A nanobody against a pentapeptide repeat protein

This site asks a binder to handle charge and grease side by side. On a pentapeptide repeat-containing protein from Leucobacter sp. OH1287, a helix presents methionine and tyrosine near a long, flexible arginine, while neighbouring loops and strand offer acidic groups, leucines and polar backbone. Burying the nonpolar parts has to be reconciled with finding partners for the polar ones.

Target sequence: MSMEKLTRSQVKYMVARARSEKRLVLFQDVDLSGVNLENLDLRKVTFRRVKLYDTVFNRSDLRNATFMDCDLTRANFSFVDARNIHIRWCVFDPERWRVSDTCRLGSCER

Starting nanobody: DVQLQASGGGSVQAGGSLRLSCVASQNVSRFYFVGWYRQVPGSQRERVALIVGDDTTYAGSVEGRFTISRDNAKNSIYLQMNNLKPEDSAVYYCRAYGLSYYWGQGTQVTVSS

Predicted starting complex, target first:
Amino acid sequence: MSMEKLTRSQVKYMVARARSEKRLVLFQDVDLSGVNLENLDLRKVTFRRVKLYDTVFNRSDLRNATFMDCDLTRANFSFVDARNIHIRWCVFDPERWRVSDTCRLGSCER
Amino acid sequence: DVQLQASGGGSVQAGGSLRLSCVASQNVSRFYFVGWYRQVPGSQRERVALIVGDDTTYAGSVEGRFTISRDNAKNSIYLQMNNLKPEDSAVYYCRAYGLSYYWGQGTQVTVSS
């Protein structure tokens, strides 16, 4: 089953709408590969089974965000606020996992 | 659980028009995006049209000929198909996305030369 490829504008729309409805901000089974998600308030956002290949999170607020079963290969986390970020069962490039060197991680695992 | 009921398929000659309808068991305004997909036997389903918020997108092969719309008052999603071609023959499915994906039952469209 092919995943819907979303744009930055569509991501912003979904985040804003979920928050206005006081719902969990959840992206599930969508394709965000290569999407520019810089400078966004992504606190408490959950990404489950999301393609995040080459996705750019630079300078975004990811406090209490969750990544579950995602492809994070070549994703960029430079200058993110990653306090209490949860990353489970994700695929990523081991050589690019220097998140603890460039962000403040309260509960980062591995 | 969300139920989607698609209808409006049928047989037409090339150049003809059909309007597909998809009625949801929930308020369609609650979905983040809704769309129409089609499948020819032996192939994967392909996206035909999508609405996300106020934005619409179309497959290149149908742009200018098909129009997707949504009527929140009737909990319905439509696909107006004009200037139909034999290559548009397929089973058409509506799809909605909220917390997960929901599919309607398919409706057959057959376009003869």

Numbering is sequential along each chain, with no antibody scheme applied. All structures and changes in binding here are computed, and none is measured.

In the starting model, the backbone of binder residues 29 to 31 in CDR1 hydrogen-bonds to target R17, and binder Y37, R47 and R95 converge on target E4. CDR2 meets the helix, and CDR3 lies along target residues 28 to 30. Each design is compared with the parent sequence, the best one so far.

The first design combines Y32→G in CDR1 with G53→E in CDR2, and predicted binding is far weaker. Y32 rests against target M14 and R17, while G53 only grazes target Y13. The variant has no reliable placement on the target. Losing the ring is a plausible cause, but the two mutations cannot be separated.

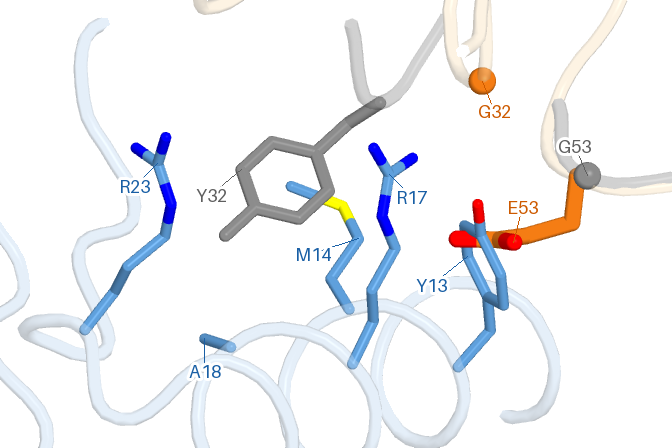
Y32→G and G53→E laid onto the parent's pose near target Y13, M14 and R17, with old side chains gray, new ones orange and target residues blue. Here and below, any dashes link polar atoms that lie close in one sampled model; only those that persist from model to model count as bonds in the text.

F33→E in CDR1 gives a far poorer predicted binder. The phenylalanine lies against target E4, so the mutation probably sets one carboxylate beside another while removing a nonpolar surface. The model settles on no clear binding mode.

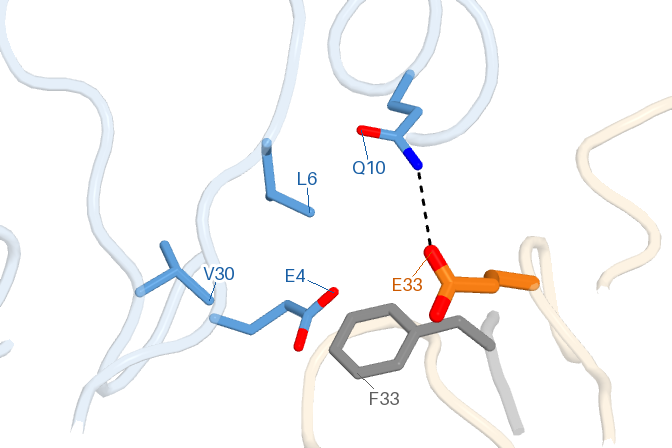
F33→E with target E4, L6 and Q10.

With Y32→K, the modelled interaction gets much weaker, and the placement is again uncertain. Lysine lacks the flat face that tyrosine offers target M14 and R17, and its positive charge may be unwelcome beside the arginine.

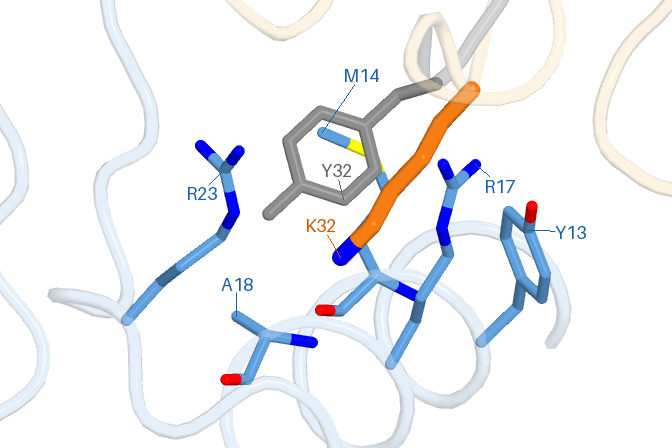
Y32→K laid onto the parent's pose, with target M14, R17 and R23.

G53→L together with L99→H in CDR3 is predicted to impair binding. Leucine adds bulk where glycine just reaches target Y13. L99 hydrogen-bonds to target Q28 through its backbone, which histidine could also do in principle, but the complex is too uncertain to tell which mutation is responsible.

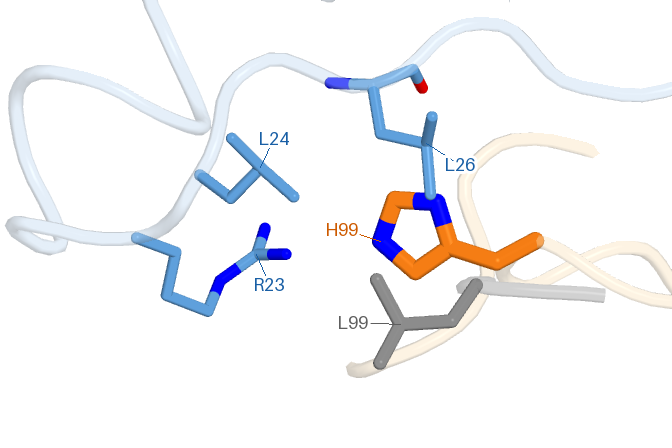
L99→H with target R23, L24 and L26.

V34→S in CDR1 makes a better predicted binder. Neither valine nor serine makes a lasting contact with the target, yet binder F33 now reaches target M14, and binder D55 hydrogen-bonds to target Q10. The effect seems indirect, perhaps a small shift in how the loops sit. S34 enters the parent sequence.

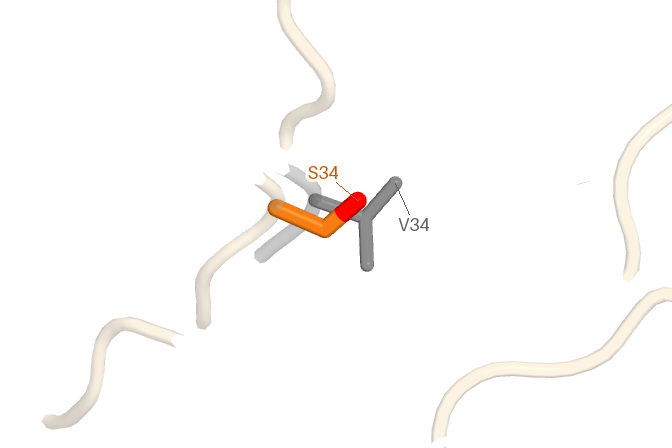
V34→S, with no target residue close enough to be drawn.

When S29→E in CDR1 is paired with V52→Y in CDR2, predicted binding is weaker. E29 keeps the backbone hydrogen bond to target R17 without forming a salt bridge, and Y52 meets the same target Q10 and Y13 as valine. Binder D55 loses its bond to target Q10, though the contacts do not clearly explain the decline.

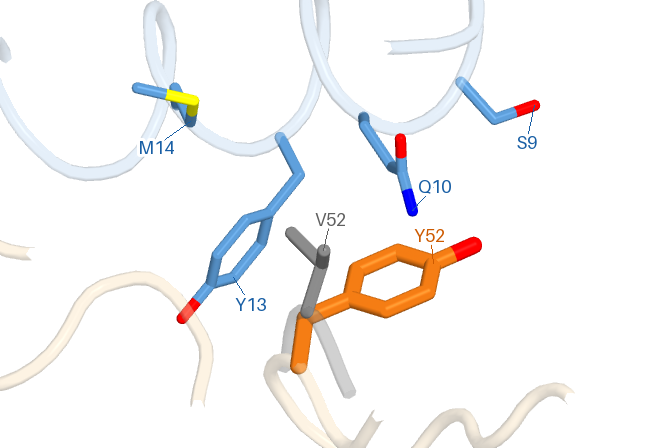
V52→Y with target Q10, Y13 and M14.

F31→D in CDR1 is predicted to impair binding severely, leaving no dependable model of the complex. An acid near target R17 might look attractive, but F31 binds that arginine through its backbone. The ring may help hold the loop in the shape this bond requires.

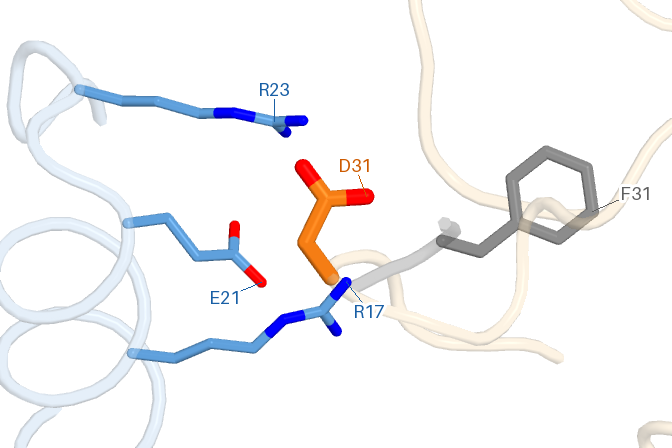
F31→D laid onto the parent's pose, with target R17, E21 and R23.

Y32→W yields a much poorer predicted binder, with no well-defined placement. Tryptophan is still aromatic, so aromatic character alone is evidently insufficient against target M14 and R17. The larger ring system may not fit where tyrosine does.

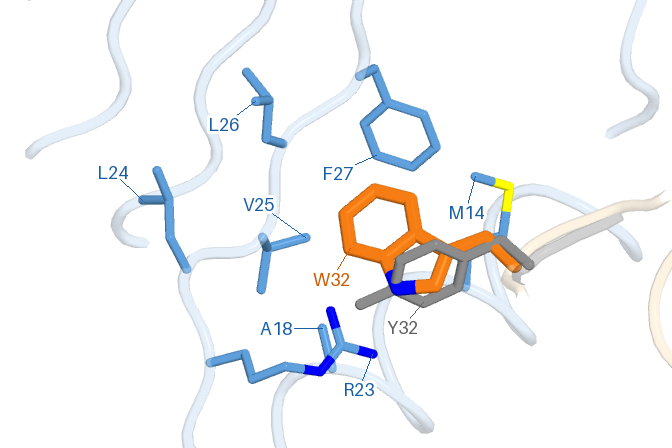
Y32→W with target M14, A18 and R23.

After G53→R, predicted binding is far weaker. A residue that only brushes target Y13 becomes long and charged, and the model cannot position the nanobody reliably. There may be little room here, or CDR2 may need a backbone conformation that glycine adopts most easily.

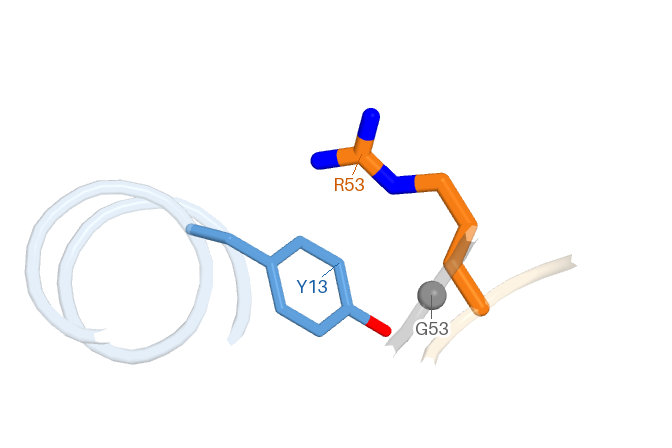
G53→R beside target Y13.

G53→N also makes the modelled interaction much weaker, with the docking unresolved. Asparagine is small and neutral, so charge and length cannot be the whole difficulty beside target Y13. The likelier inference is that this spot suits having no side chain.

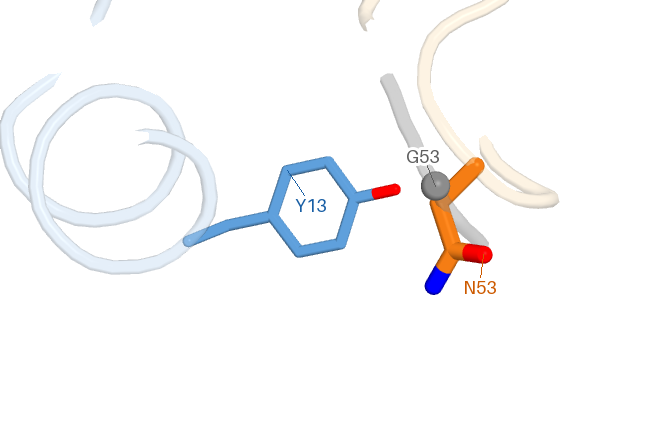
G53→N beside target Y13.

Combining S29→Q with Y32→W is predicted to impair binding heavily. Glutamine could in principle keep the backbone bond to target R17, but no trustworthy arrangement emerges. Since the tryptophan alone already costs a great deal, this design says little about position 29.

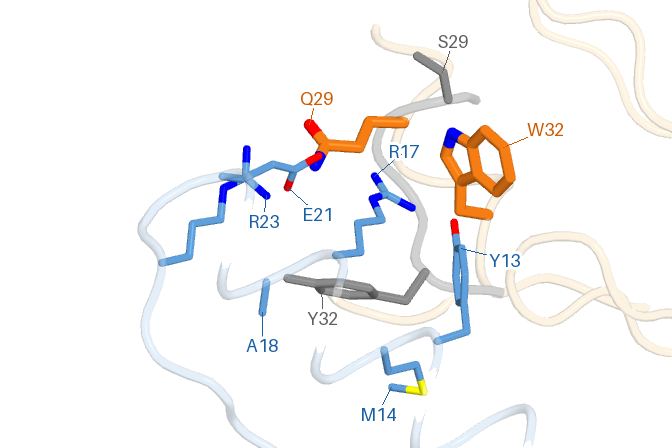
S29→Q and Y32→W laid onto the parent's pose, with target M14, R17 and R23.

With V52→F, predicted binding is stronger. The ring keeps valine's contacts with target Q10 and Y13 and extends to M14, plausibly covering more of the helix. This apparently outweighs the contacts lost between binder F33 and target M14, binder D55 and target Q10, and binder Y101 and target E4. The earlier tyrosine did not reach M14, but it came with S29→E, so its hydroxyl cannot be blamed. F52 joins S34 in the parent sequence.

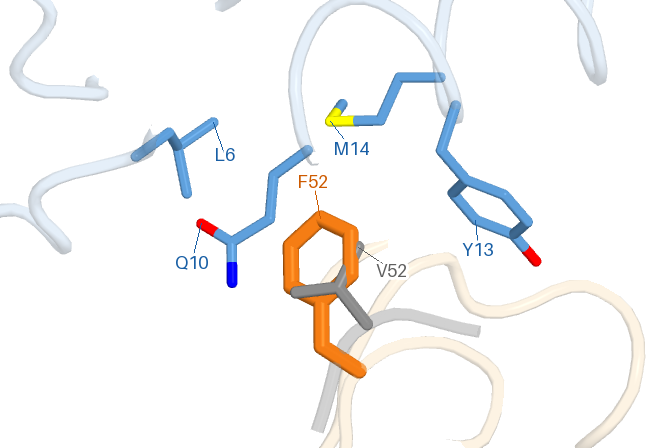
V52→F with target L6, Q10, Y13 and M14.

Y97→L in CDR3 produces a far poorer predicted binder whose placement is uncertain. The tyrosine lies against target M14 and V30 and hydrogen-bonds to the backbone of target Q28, bridging the helix and the strand. Leucine stays hydrophobic but has neither the reach nor the hydroxyl, which probably matter together.

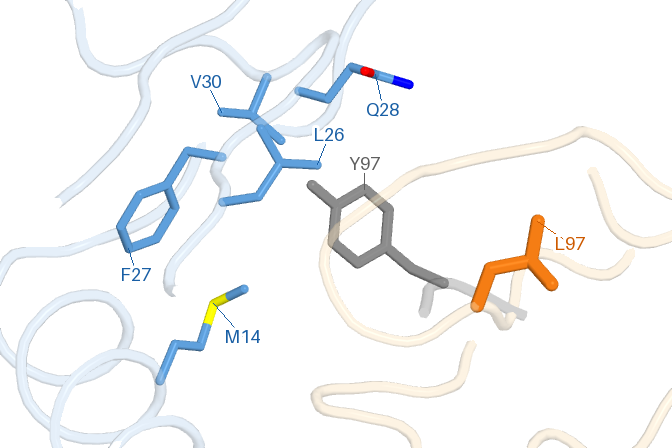
Y97→L with target M14, Q28 and V30.

For R95→P, at the base of CDR3, the modelled interaction gets far weaker and no convincing complex forms. Proline cannot make arginine's salt bridge to target E4. It also removes a backbone NH and restricts the chain, so the damage may extend to the shape of the loop.

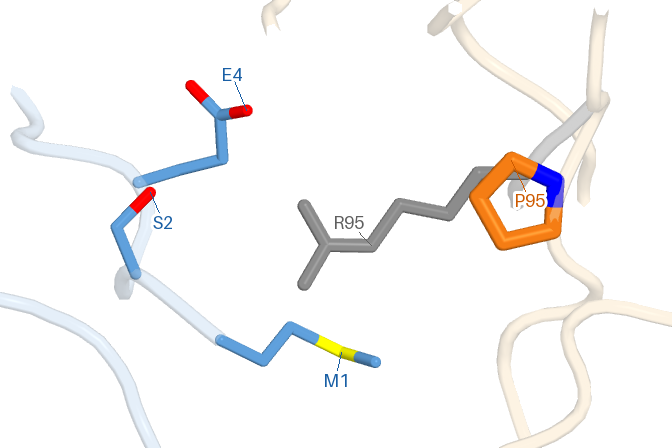
R95→P laid onto the parent's pose, with target M1, S2 and E4.

Y32→A with R95→L is predicted to impair binding. In the current parent, Y32 touches target M14 and R17 and hydrogen-bonds to target R23, whereas alanine keeps only M14. L95 gives up the salt bridge and makes no persistent contact. Binder F31 loses its bond to target R17, and binder F52 shifts from target Y13 and M14 to L6, while binder L50 and Y101 close on target E4. The interface seems to rearrange, which may explain why the loss is milder than for other mutations at either position.

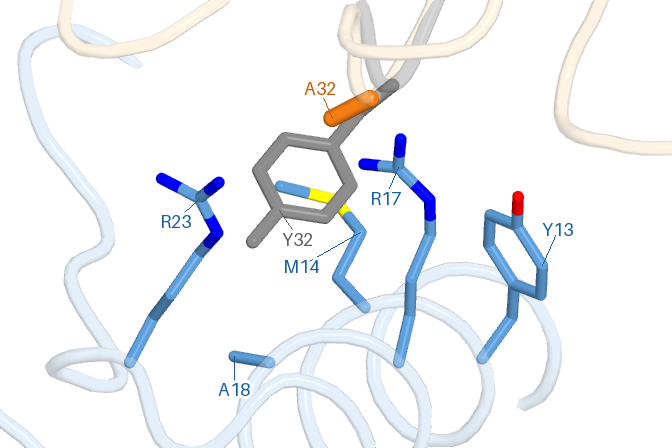
Y32→A with target M14, R17 and R23.

G98→F with L99→Y in CDR3 gives a far better predicted binder. Glycine has no stable contact, whereas F98 lies against target R23, whose long side chain and flat guanidinium suit an aromatic neighbour. Y99 retains the backbone bond to target Q28, and now also rests on target L26 and hydrogen-bonds to the backbone of target L24. Binder S100 gains a bond to target Q28, and binder F52 reaches target L6. Both rings add contacts, so neither can take sole credit, and both pass into the parent sequence.

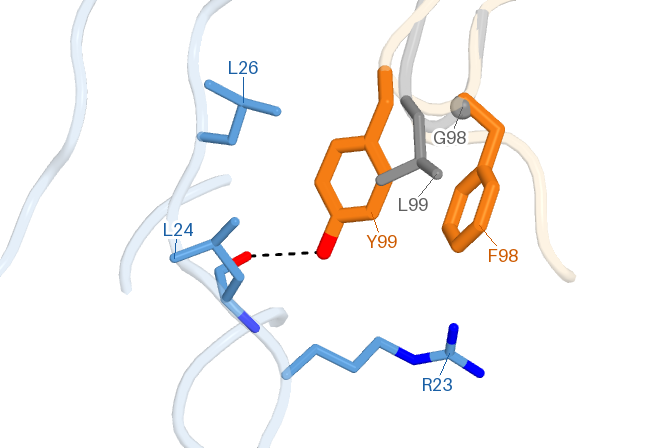
G98→F and L99→Y with target R23, L24 and L26.

F52→L leaves predicted binding about the same. Leucine keeps target Q10 and Y13 but lets go of L6 and M14. Binder F33 regains target M14 and binder D55 its bond to target Q10, which may compensate. The parent sequence keeps F52.

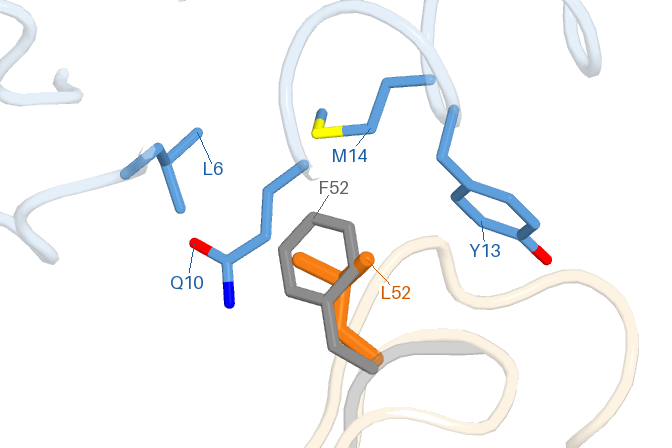
F52→L with target L6, Q10, Y13 and M14.

The best design overall carries V34→S, V52→F, G98→F and L99→Y. It is a far better predicted binder than the starting nanobody, and its interface is modelled with confidence.

Final sequence: DVQLQASGGGSVQAGGSLRLSCVASQNVSRFYFSGWYRQVPGSQRERVALIFGDDTTYAGSVEGRFTISRDNAKNSIYLQMNNLKPEDSAVYYCRAYFYSYYWGQGTQVTVSS

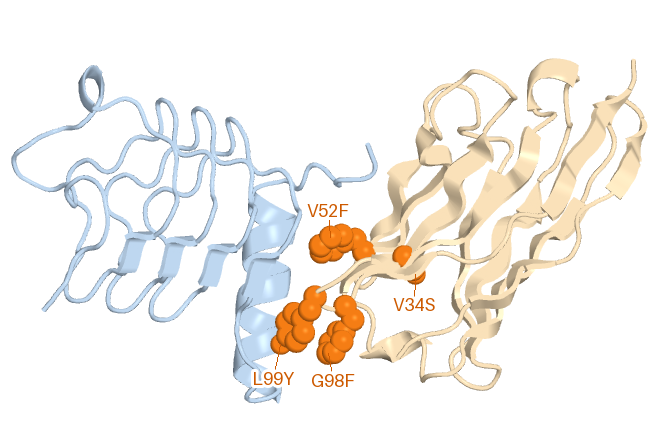
The final complex, with the target pale blue, the binder pale orange and side chains that differ from the start as orange spheres.

The predictions favor a binder that pairs target E4 with Y37, R47 and R95, keeps the nonpolar F33 beside it, and presents the CDR1 backbone to target R17. Tyrosines at binder positions 32 and 97 cover target M14, the latter also bonding to the target's backbone. Position 52 suits a sizeable hydrophobic residue against the helix, with phenylalanine and leucine comparable in the final background, and serine is preferred to valine at 34. In CDR3, the favored pair is F98 against target R23 and Y99 along target L24 to Q28, with its ring on leucine and its polar groups hydrogen-bonded.

The same predictions argue against acids at binder positions 31 and 33, lysine or tryptophan at 32, proline at 95 and leucine at 97. Glycine is best retained at 53, where every design with a side chain is a poorer predicted binder.